Q: The target is a PqqD family protein from Lactobacillus: MNFNSKLIKNPMYKIRSFNDQKYLFSSTKAYKINQTAAFVWDELSKSPTYDKLYTALIEEYKNTDQKILRDDLEALINTYIKIGAVMALGD

The starting design is a 90-residue minibinder: SEEEKEKIKKKVDKIVDKIEEEVREEIKQGDYSYEYEVINKKNKDDDEERNTLNAFKQFVFDALKGSNKIDEALKALREVLFEIYLEELQ

Computed backbone of the complex, before any changes:
């Protein structure tokens, strides 16, 4: 959405690993997430802007096409916002 | 306070004990169709608690596909729900 907005995690969401799978929990739901989503969740602890988050993703996944990473990150962050796990602060 | 933490623990235990009861009964009956119906088929206002229970049951069933360790899955759920409710209190 706005690439300069800071992205803040909702402290009511907690990440856990179980049986080599990653899950994001809220008070009402459990979401199964992949390794990339878990990496992004951990980076969100720094309250980064979208641009900083994208830079971190590229550095972590150097062998993946940057267009794929950008599209995946945009979809992932939109999902996190939709379910209430992340909030984008204004400009 | 220690009293508020104990109330949270009792609330979490009640939720997870009910989840355990339902999961063990469904395993005994061999009924695994629950996963598809939980994904969102419009249960509404009066069913919010049921929808919450269904979502956490899906975590337990999904965890069972990777292991036989239902007790570990239930323990993980107790711990994370306790942390979430504790965060809500503060």
């Amino acid at each position: 959405m706005n690439f300069n907005s800071k992205l803040i995690k909702n402290p009511m969401y907690k990440i856990r690993s179980f049986n080599d799978q990653k899950y994001l929990f809220s008070s009402t739901k459990a979401y199964k997430i992949n390794q990339t989503a878990a990496f992004v969740w951990d980076e969100l602890s720094k309250s980064p802007t979208y641009d900083k988050l994208y830079t971190a993703l590229i550095e972590e996944y150097k062998n993946t096409d940057q267009k794929i990473l950008r599209d995946d990150l945009e979809a992932l962050i939109n999902t996190y916002i939709k379910i209430g796990a992340v909030m984008a602060l204004g400009d | 306070s220690e009293e508020e933490k104990e109330k949270i623990k009792k609330k979490v235990d009640k939720i997870v004990d009910k989840i355990e009861e339902e999961v063990r009964e469904e395993i005994k009956q061999g009924d695994y169709s629950y996963e598809y119906e939980v994904i969102n088929k419009k249960n509404k206002d009066d069913d919010e608690e049921r929808n919450t229970l269904n979502a956490f049951k899906q975590f337990v069933f999904d965890a069972l596909k990777g292991s036989n360790k239902i007790d570990e899955a239930l323990k993980a759920l107790r711990e994370v729900l306790f942390e979430i409710y504790l965060e809500e209190l503060q």

How does it sit?

A: Every structure and binding effect here is computed, not measured. The binder's third and fourth helices lie against target strands and loops. Its Phe59, Leu77, Val80 and Ile84 gather around target Phe25, while its Asp62, Glu83 and Glu87 form salt bridges with target Lys32, Arg16 and Lys14, respectively. Each variant is compared with its parent, the best design so far.

Q: What happens to binding with proline in place of Glu37, serine in place of Thr52 and glutamate in place of Asp62?

A: Predicted binding is reduced. Glu62, on the binder's third helix, keeps the bonds to target Tyr23 and Lys32. In the binder's loops, position 52 trades target Thr28 for Lys29, and position 37 still has no lasting contact. No single edit can be blamed.

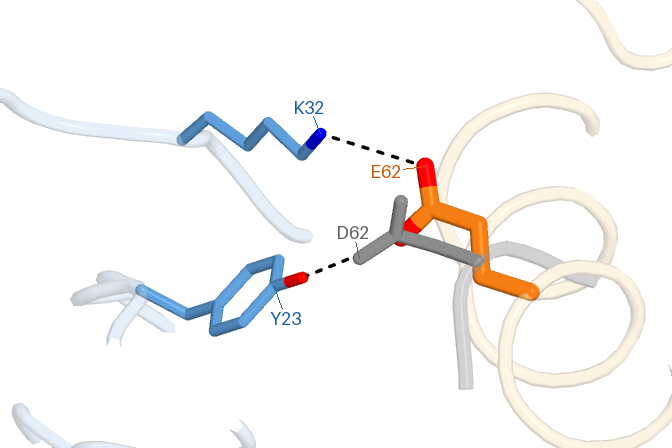
Glutamate in place of Asp62 near target Tyr23 and Lys32, with the old side chain gray, the new orange and target residues blue. Only one of the repeated predictions is pictured each time, with dashes for its possible hydrogen bonds; some don't hold up in repeat predictions, and the text doesn't count them.

Q: True or false: phenylalanine in place of Glu83 changes binding very little.

A: False; predicted binding deteriorates sharply. The variant cannot be placed reliably, but an uncharged ring cannot keep this fourth-helix salt bridge to target Arg16, a likely cost.

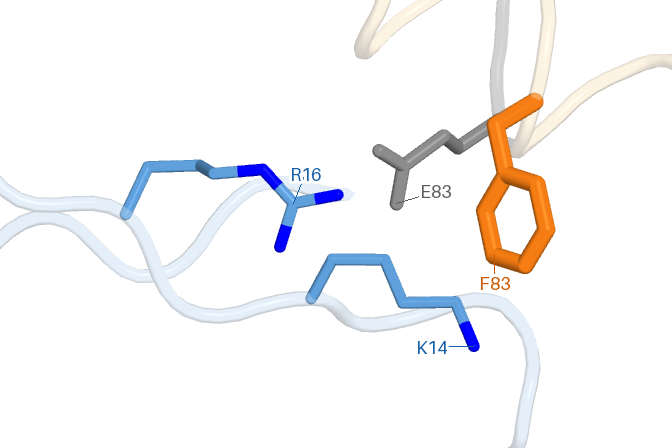
Phenylalanine in place of Glu83, with target Lys14 and Arg16.

Q: How do arginine in place of Lys9, aspartate in place of Lys42 and proline in place of Thr52 fare?

A: The variant probably underperforms the parent, and its pose is uncertain. Of these binder residues, only Thr52 has a steady partner in the parent, target Thr28. Proline might distort that loop, but its effect is not isolated.

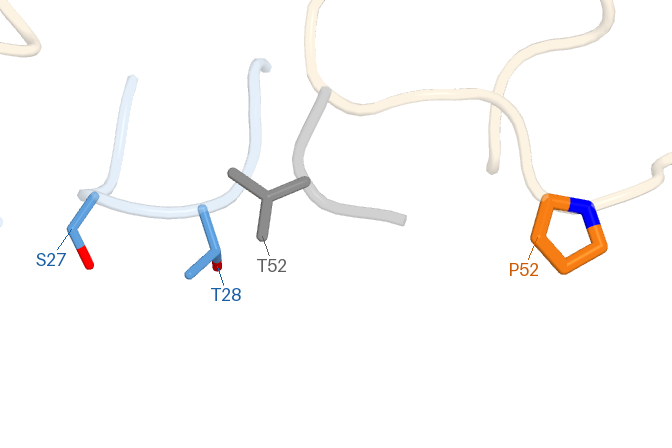
Proline in place of Thr52, with target Ser27 and Thr28.

Q: Summarise the effect of phenylalanine in place of Val80.

A: Greatly reduced predicted binding, with no dependable pose. Val80, on the fourth helix, nestles among target Lys14, Arg16 and Phe25, where a bulky ring may not fit.

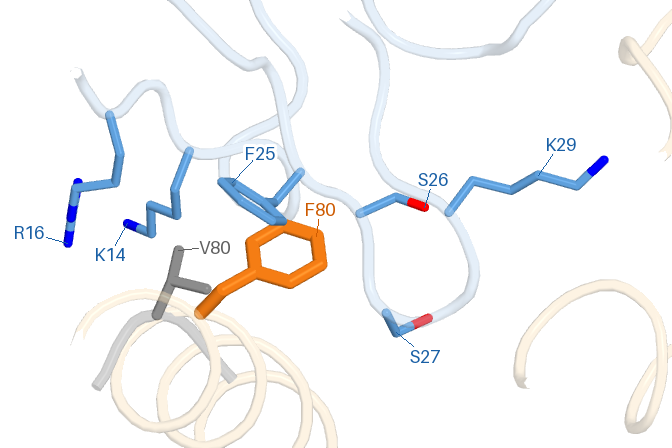
Phenylalanine in place of Val80, with target residues including Lys14, Arg16 and Phe25.

Q: Is it true that lysine in place of Ile84 makes little difference?

A: No; modelled binding deteriorates severely, and the pose is unresolved. Ile84 rests against target Lys14, Phe25, Ser26 and Ser27. Lysine would plausibly spoil that packing and bring like charges together.

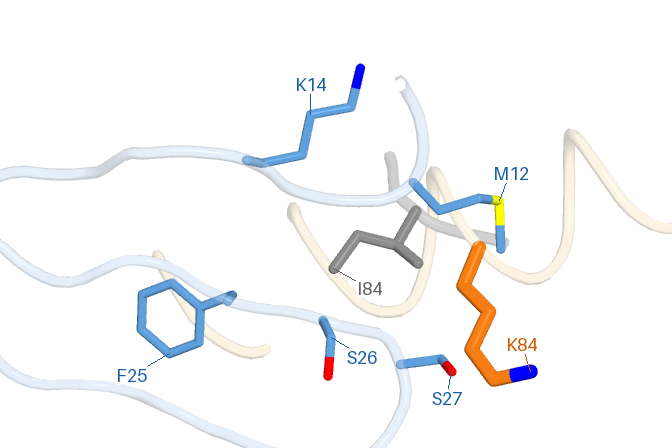
Lysine in place of Ile84, with target residues including Lys14 and Phe25.

Q: Evaluate serine in place of Leu81.

A: It probably falls far below the parent, with no trustworthy placement. Leu81 only grazes target Ser26 and Ser27, so contacts explain little. Its nonpolar bulk may support the binder's fourth helix.

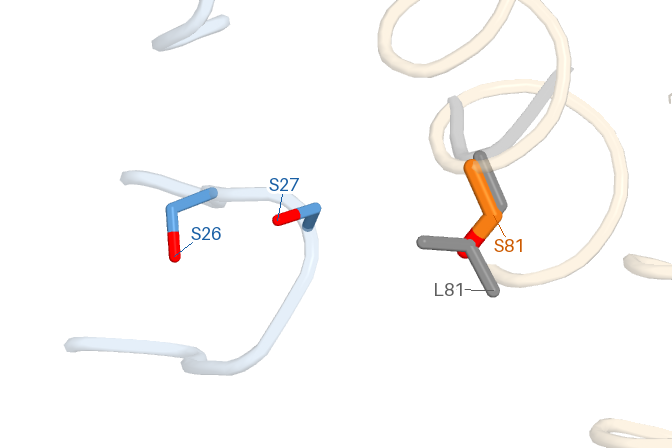
Serine in place of Leu81, with target Ser26 and Ser27.

Q: What follows from tyrosine in place of Phe56, glycine in place of Asp62 and glutamate in place of Ala73?

A: Much weaker predicted binding, and an uncertain pose. In the parent, Phe56 lies along the target's Ser27 to Lys29 loop, Asp62 bonds to target Tyr23 and Lys32, and Ala73 meets target Phe18. Added polarity at either packing site, or the loss of those bonds, could be responsible.

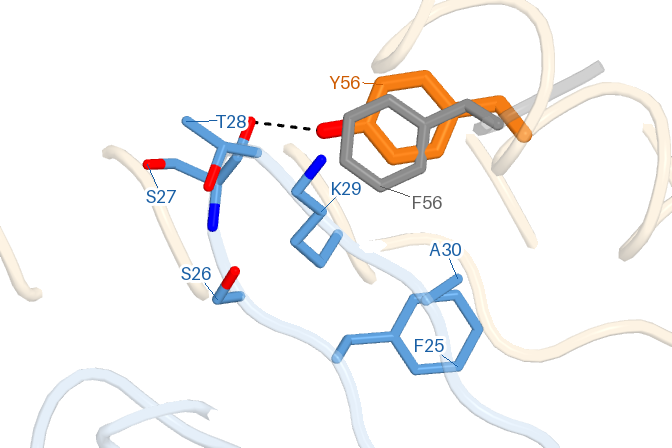
Tyrosine in place of Phe56, with target Phe25 through Ala30.

Q: True or false: isoleucine in place of Glu87 hardly alters binding.

A: False; computed binding drops steeply, leaving no reliable pose. Near the fourth helix's end, Glu87 touches target Pro11 and Met12 and pairs with target Lys14. Either the lost charge or isoleucine's shape might matter.

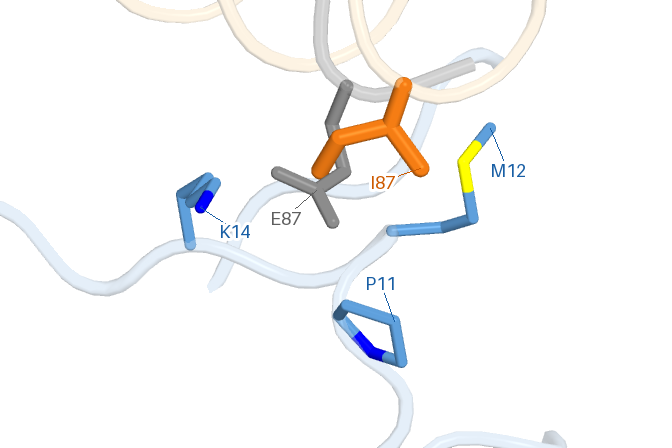
Isoleucine in place of Glu87, with target Pro11, Met12 and Lys14.

Q: Assess threonine in place of Val38, leucine in place of Ala76 and valine in place of Glu87.

A: This variant probably outperforms the parent, and all three edits carry forward. Where binder Ala76 only brushes target Phe18, leucine packs against both it and target Arg16. Binder Val87 keeps target Pro11 and Met12 without the salt bridge, so that bridge seems dispensable here. The binder's loop residue Thr38 has no stable target contact. Leucine's reach is a plausible cause, though no variant isolates it.

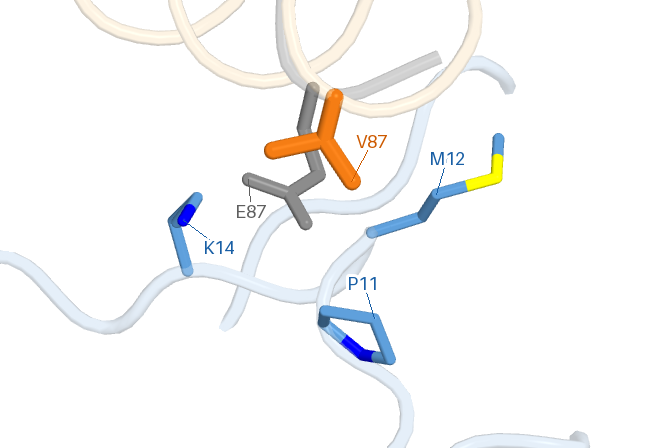
Valine in place of Glu87, with target Pro11, Met12 and Lys14.

Q: What does serine in place of Ala55 do?

A: It enhances predicted binding and joins the parent. Alanine, on the third helix, leans on target Lys29. Serine instead meets target Ala30 and hydrogen-bonds to its backbone, suggesting that a small hydroxyl suits this exposed piece of strand.

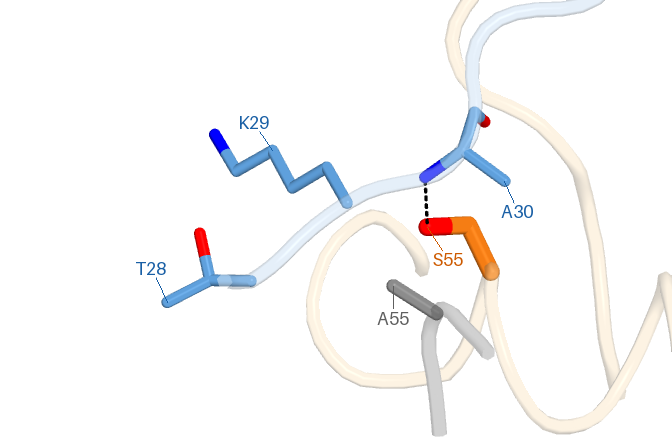
Serine in place of Ala55, with target Thr28, Lys29 and Ala30.

Q: True or false: aspartate in place of Glu83 changes binding very little.

A: True, as modelled. The shorter acid still pairs with target Arg16, so charge appears to matter more than length. The parent keeps Glu83.

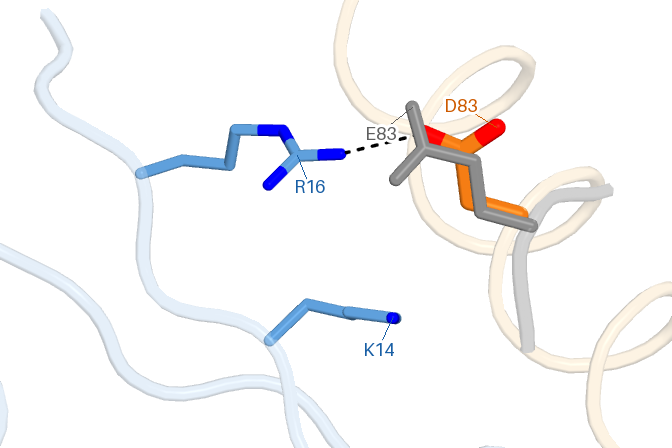
Aspartate in place of Glu83, with target Lys14 and Arg16.

Q: How does histidine in place of Tyr85 compare with the parent?

A: It probably does far worse. Tyrosine, on the fourth helix, touches target Ser27; histidine finds no steady partner, and the binder shifts. Binder Tyr36 loses target Tyr23 and Lys32, and binder Glu37 loses its packing against target Lys29. The larger ring may help maintain the whole arrangement.

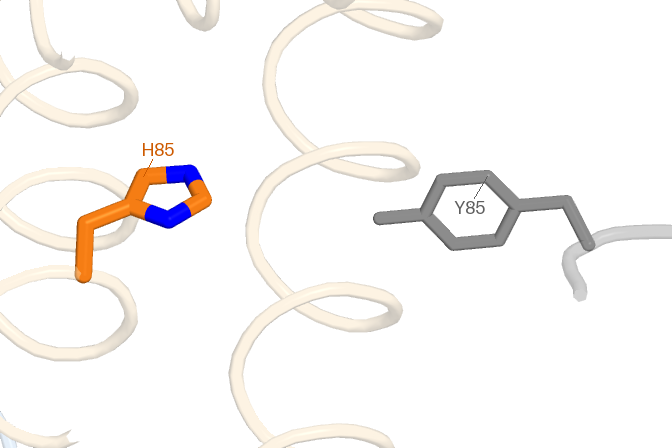
Histidine in place of Tyr85, with no target residue near enough to draw.

Q: Sum up aspartate in place of Glu72.

A: Essentially unaltered predicted binding, so Glu72 stays. Either acid rests against target Phe18 from the fourth helix, and the extra length seems unimportant.

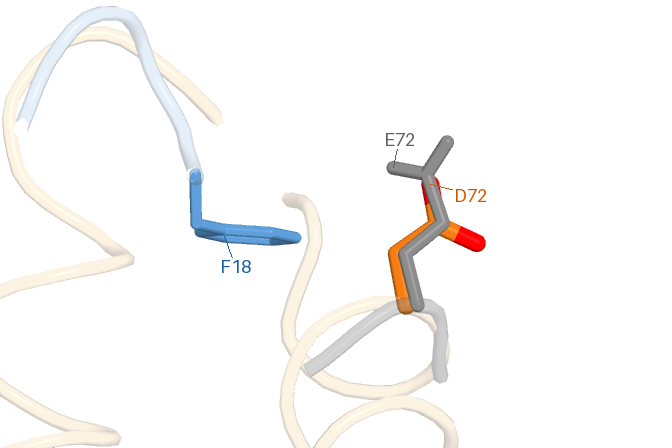
Aspartate in place of Glu72, with target Phe18.

Q: Is binding much the same with alanine in place of Phe59?

A: No; it is predicted to deteriorate. From the third helix, phenylalanine spans target Phe18, Tyr23 and Phe25, whereas alanine reaches only Tyr23. That probably leaves this aromatic patch poorly covered.

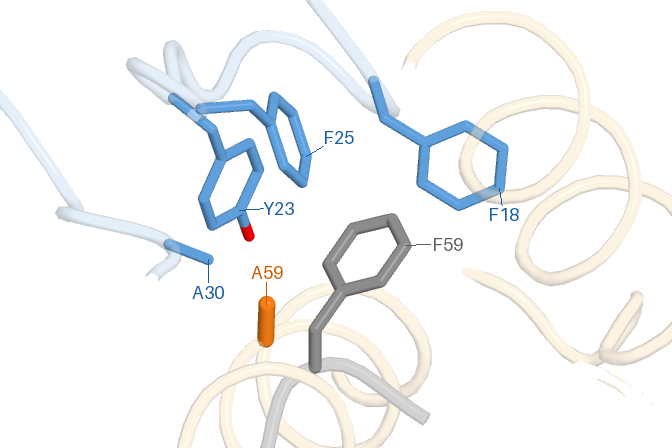
Alanine in place of Phe59, with target Phe18, Tyr23, Phe25 and Ala30.

Q: Evaluate phenylalanine in place of Glu37.

A: It probably outperforms the parent, and is carried forward. This loop position gives up a salt bridge to target Lys29, still packs against target Lys29 and Tyr31, and gains a hydrogen bond between its backbone and that of target Ala30. The ring may settle the loop alongside the target's strand.

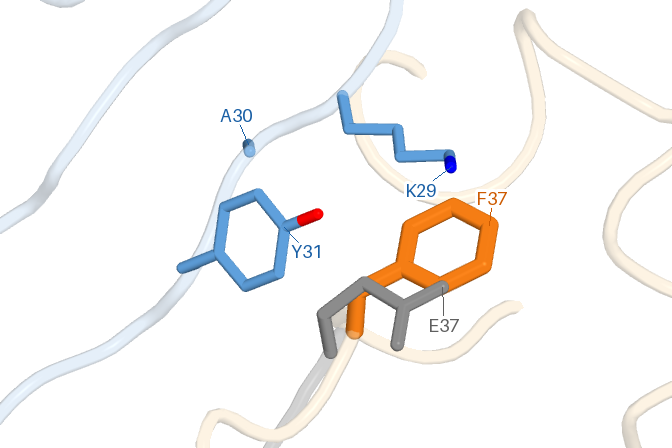
Phenylalanine in place of Glu37, with target Lys29, Ala30 and Tyr31.

Q: What is the consequence of tyrosine in place of Asn43?

A: Reduced predicted binding. The loop asparagine has no lasting target contact, and tyrosine merely skims target Thr79. Meanwhile, binder Phe37 loses its backbone bond to target Ala30, suggesting a disturbed loop.

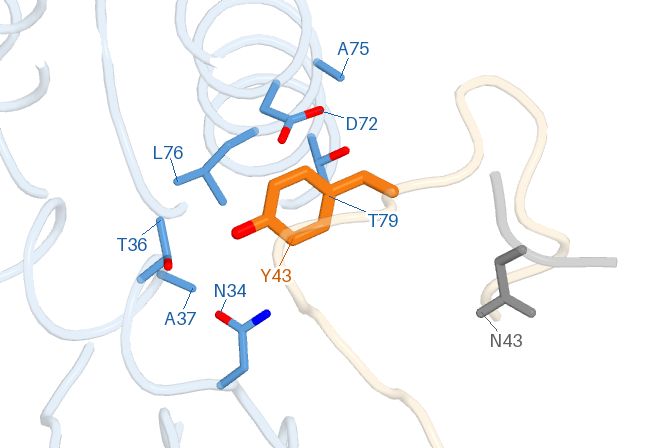
Tyrosine in place of Asn43, with target residues including Leu76 and Thr79.

Q: True or false: tyrosine in place of Asn43, tyrosine in place of Asp47 and glutamate in place of Gly66 together change little.

A: False; computed binding deteriorates. None of these positions engages the target steadily before or after, so the contacts offer no explanation.

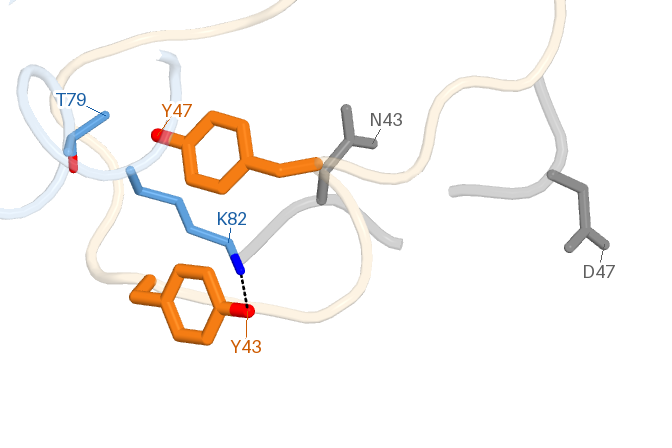
Tyrosines in place of Asn43 and Asp47, with target Thr79 and Lys82.

Q: How does tyrosine in place of Asp47 fare alone?

A: It probably underperforms the parent. Neither residue holds the target from this second-helix site, but binder Phe37's backbone bond moves from target Ala30 to Lys32, and binder Tyr36 also loses target Ala30. The cost may be indirect.

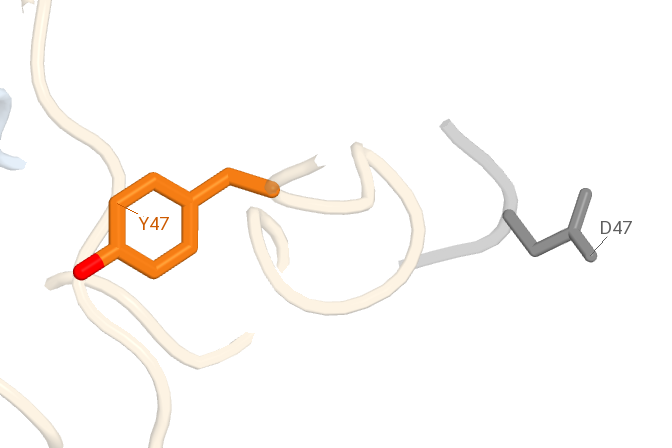
Tyrosine in place of Asp47, with no target residue near enough to draw.

Q: Summarise tyrosine in place of Phe56 on its own.

A: Reduced predicted binding. Tyrosine hydrogen-bonds to the backbone of target Ser26, Ser27 and Thr28, but gives up packing against target Phe25 and Ser27. Binder Phe37's bond to target Ala30 also disappears. The new bonds apparently fail to repay those losses.

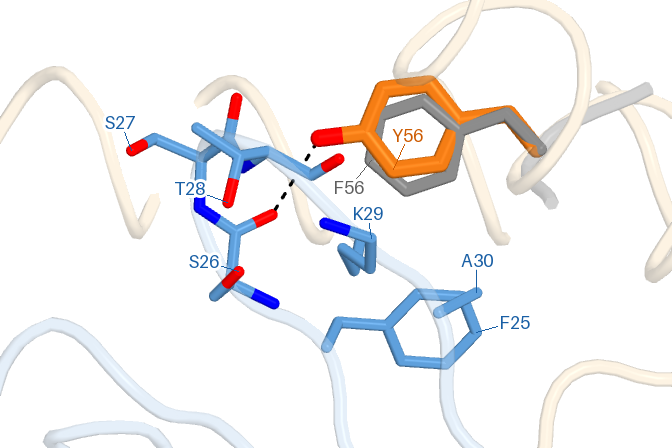
Tyrosine in place of Phe56, with target Phe25 through Ala30.

Q: Which design is best overall?

A: The one carrying Phe37, Thr38, Ser55, Leu76 and Val87, which is predicted to bind far better than the start: SEEEKEKIKKKVDKIVDKIEEEVREEIKQGDYSYEYFTINKKNKDDDEERNTLNSFKQFVFDALKGSNKIDEALKLLREVLFEIYLVELQ

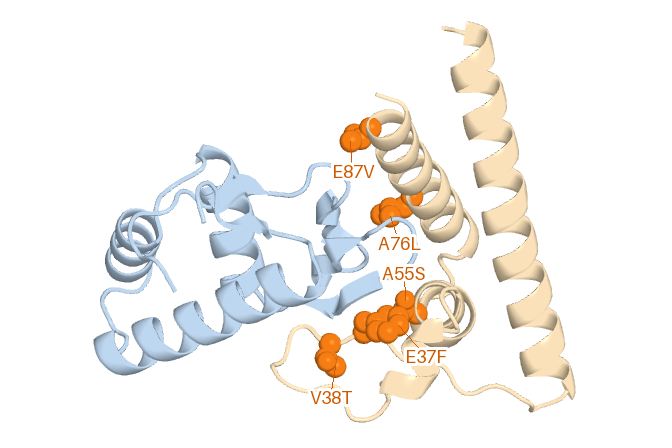
The final complex, with the target pale blue, the binder pale orange and side chains that differ from the start as orange spheres.

Q: What does this target want from a binder?

A: The predictions favor fitted nonpolar cover around target Phe18 and Phe25: phenylalanine at binder positions 56 and 59, compact valine at 80, isoleucine at 84 and possibly leucine at 76. Around that core, they favor an acid at binder position 83 for target Arg16, with serine at 55 and phenylalanine at 37 engaging the backbone of target Ala30.

They also favor keeping binder Leu81 and Tyr85 despite their modest contacts. On the binder, they disfavor a ring at 80 or 83, lysine at 84, a small side chain at 59, an added hydroxyl at 56, and tyrosine at the outlying positions 43 and 47.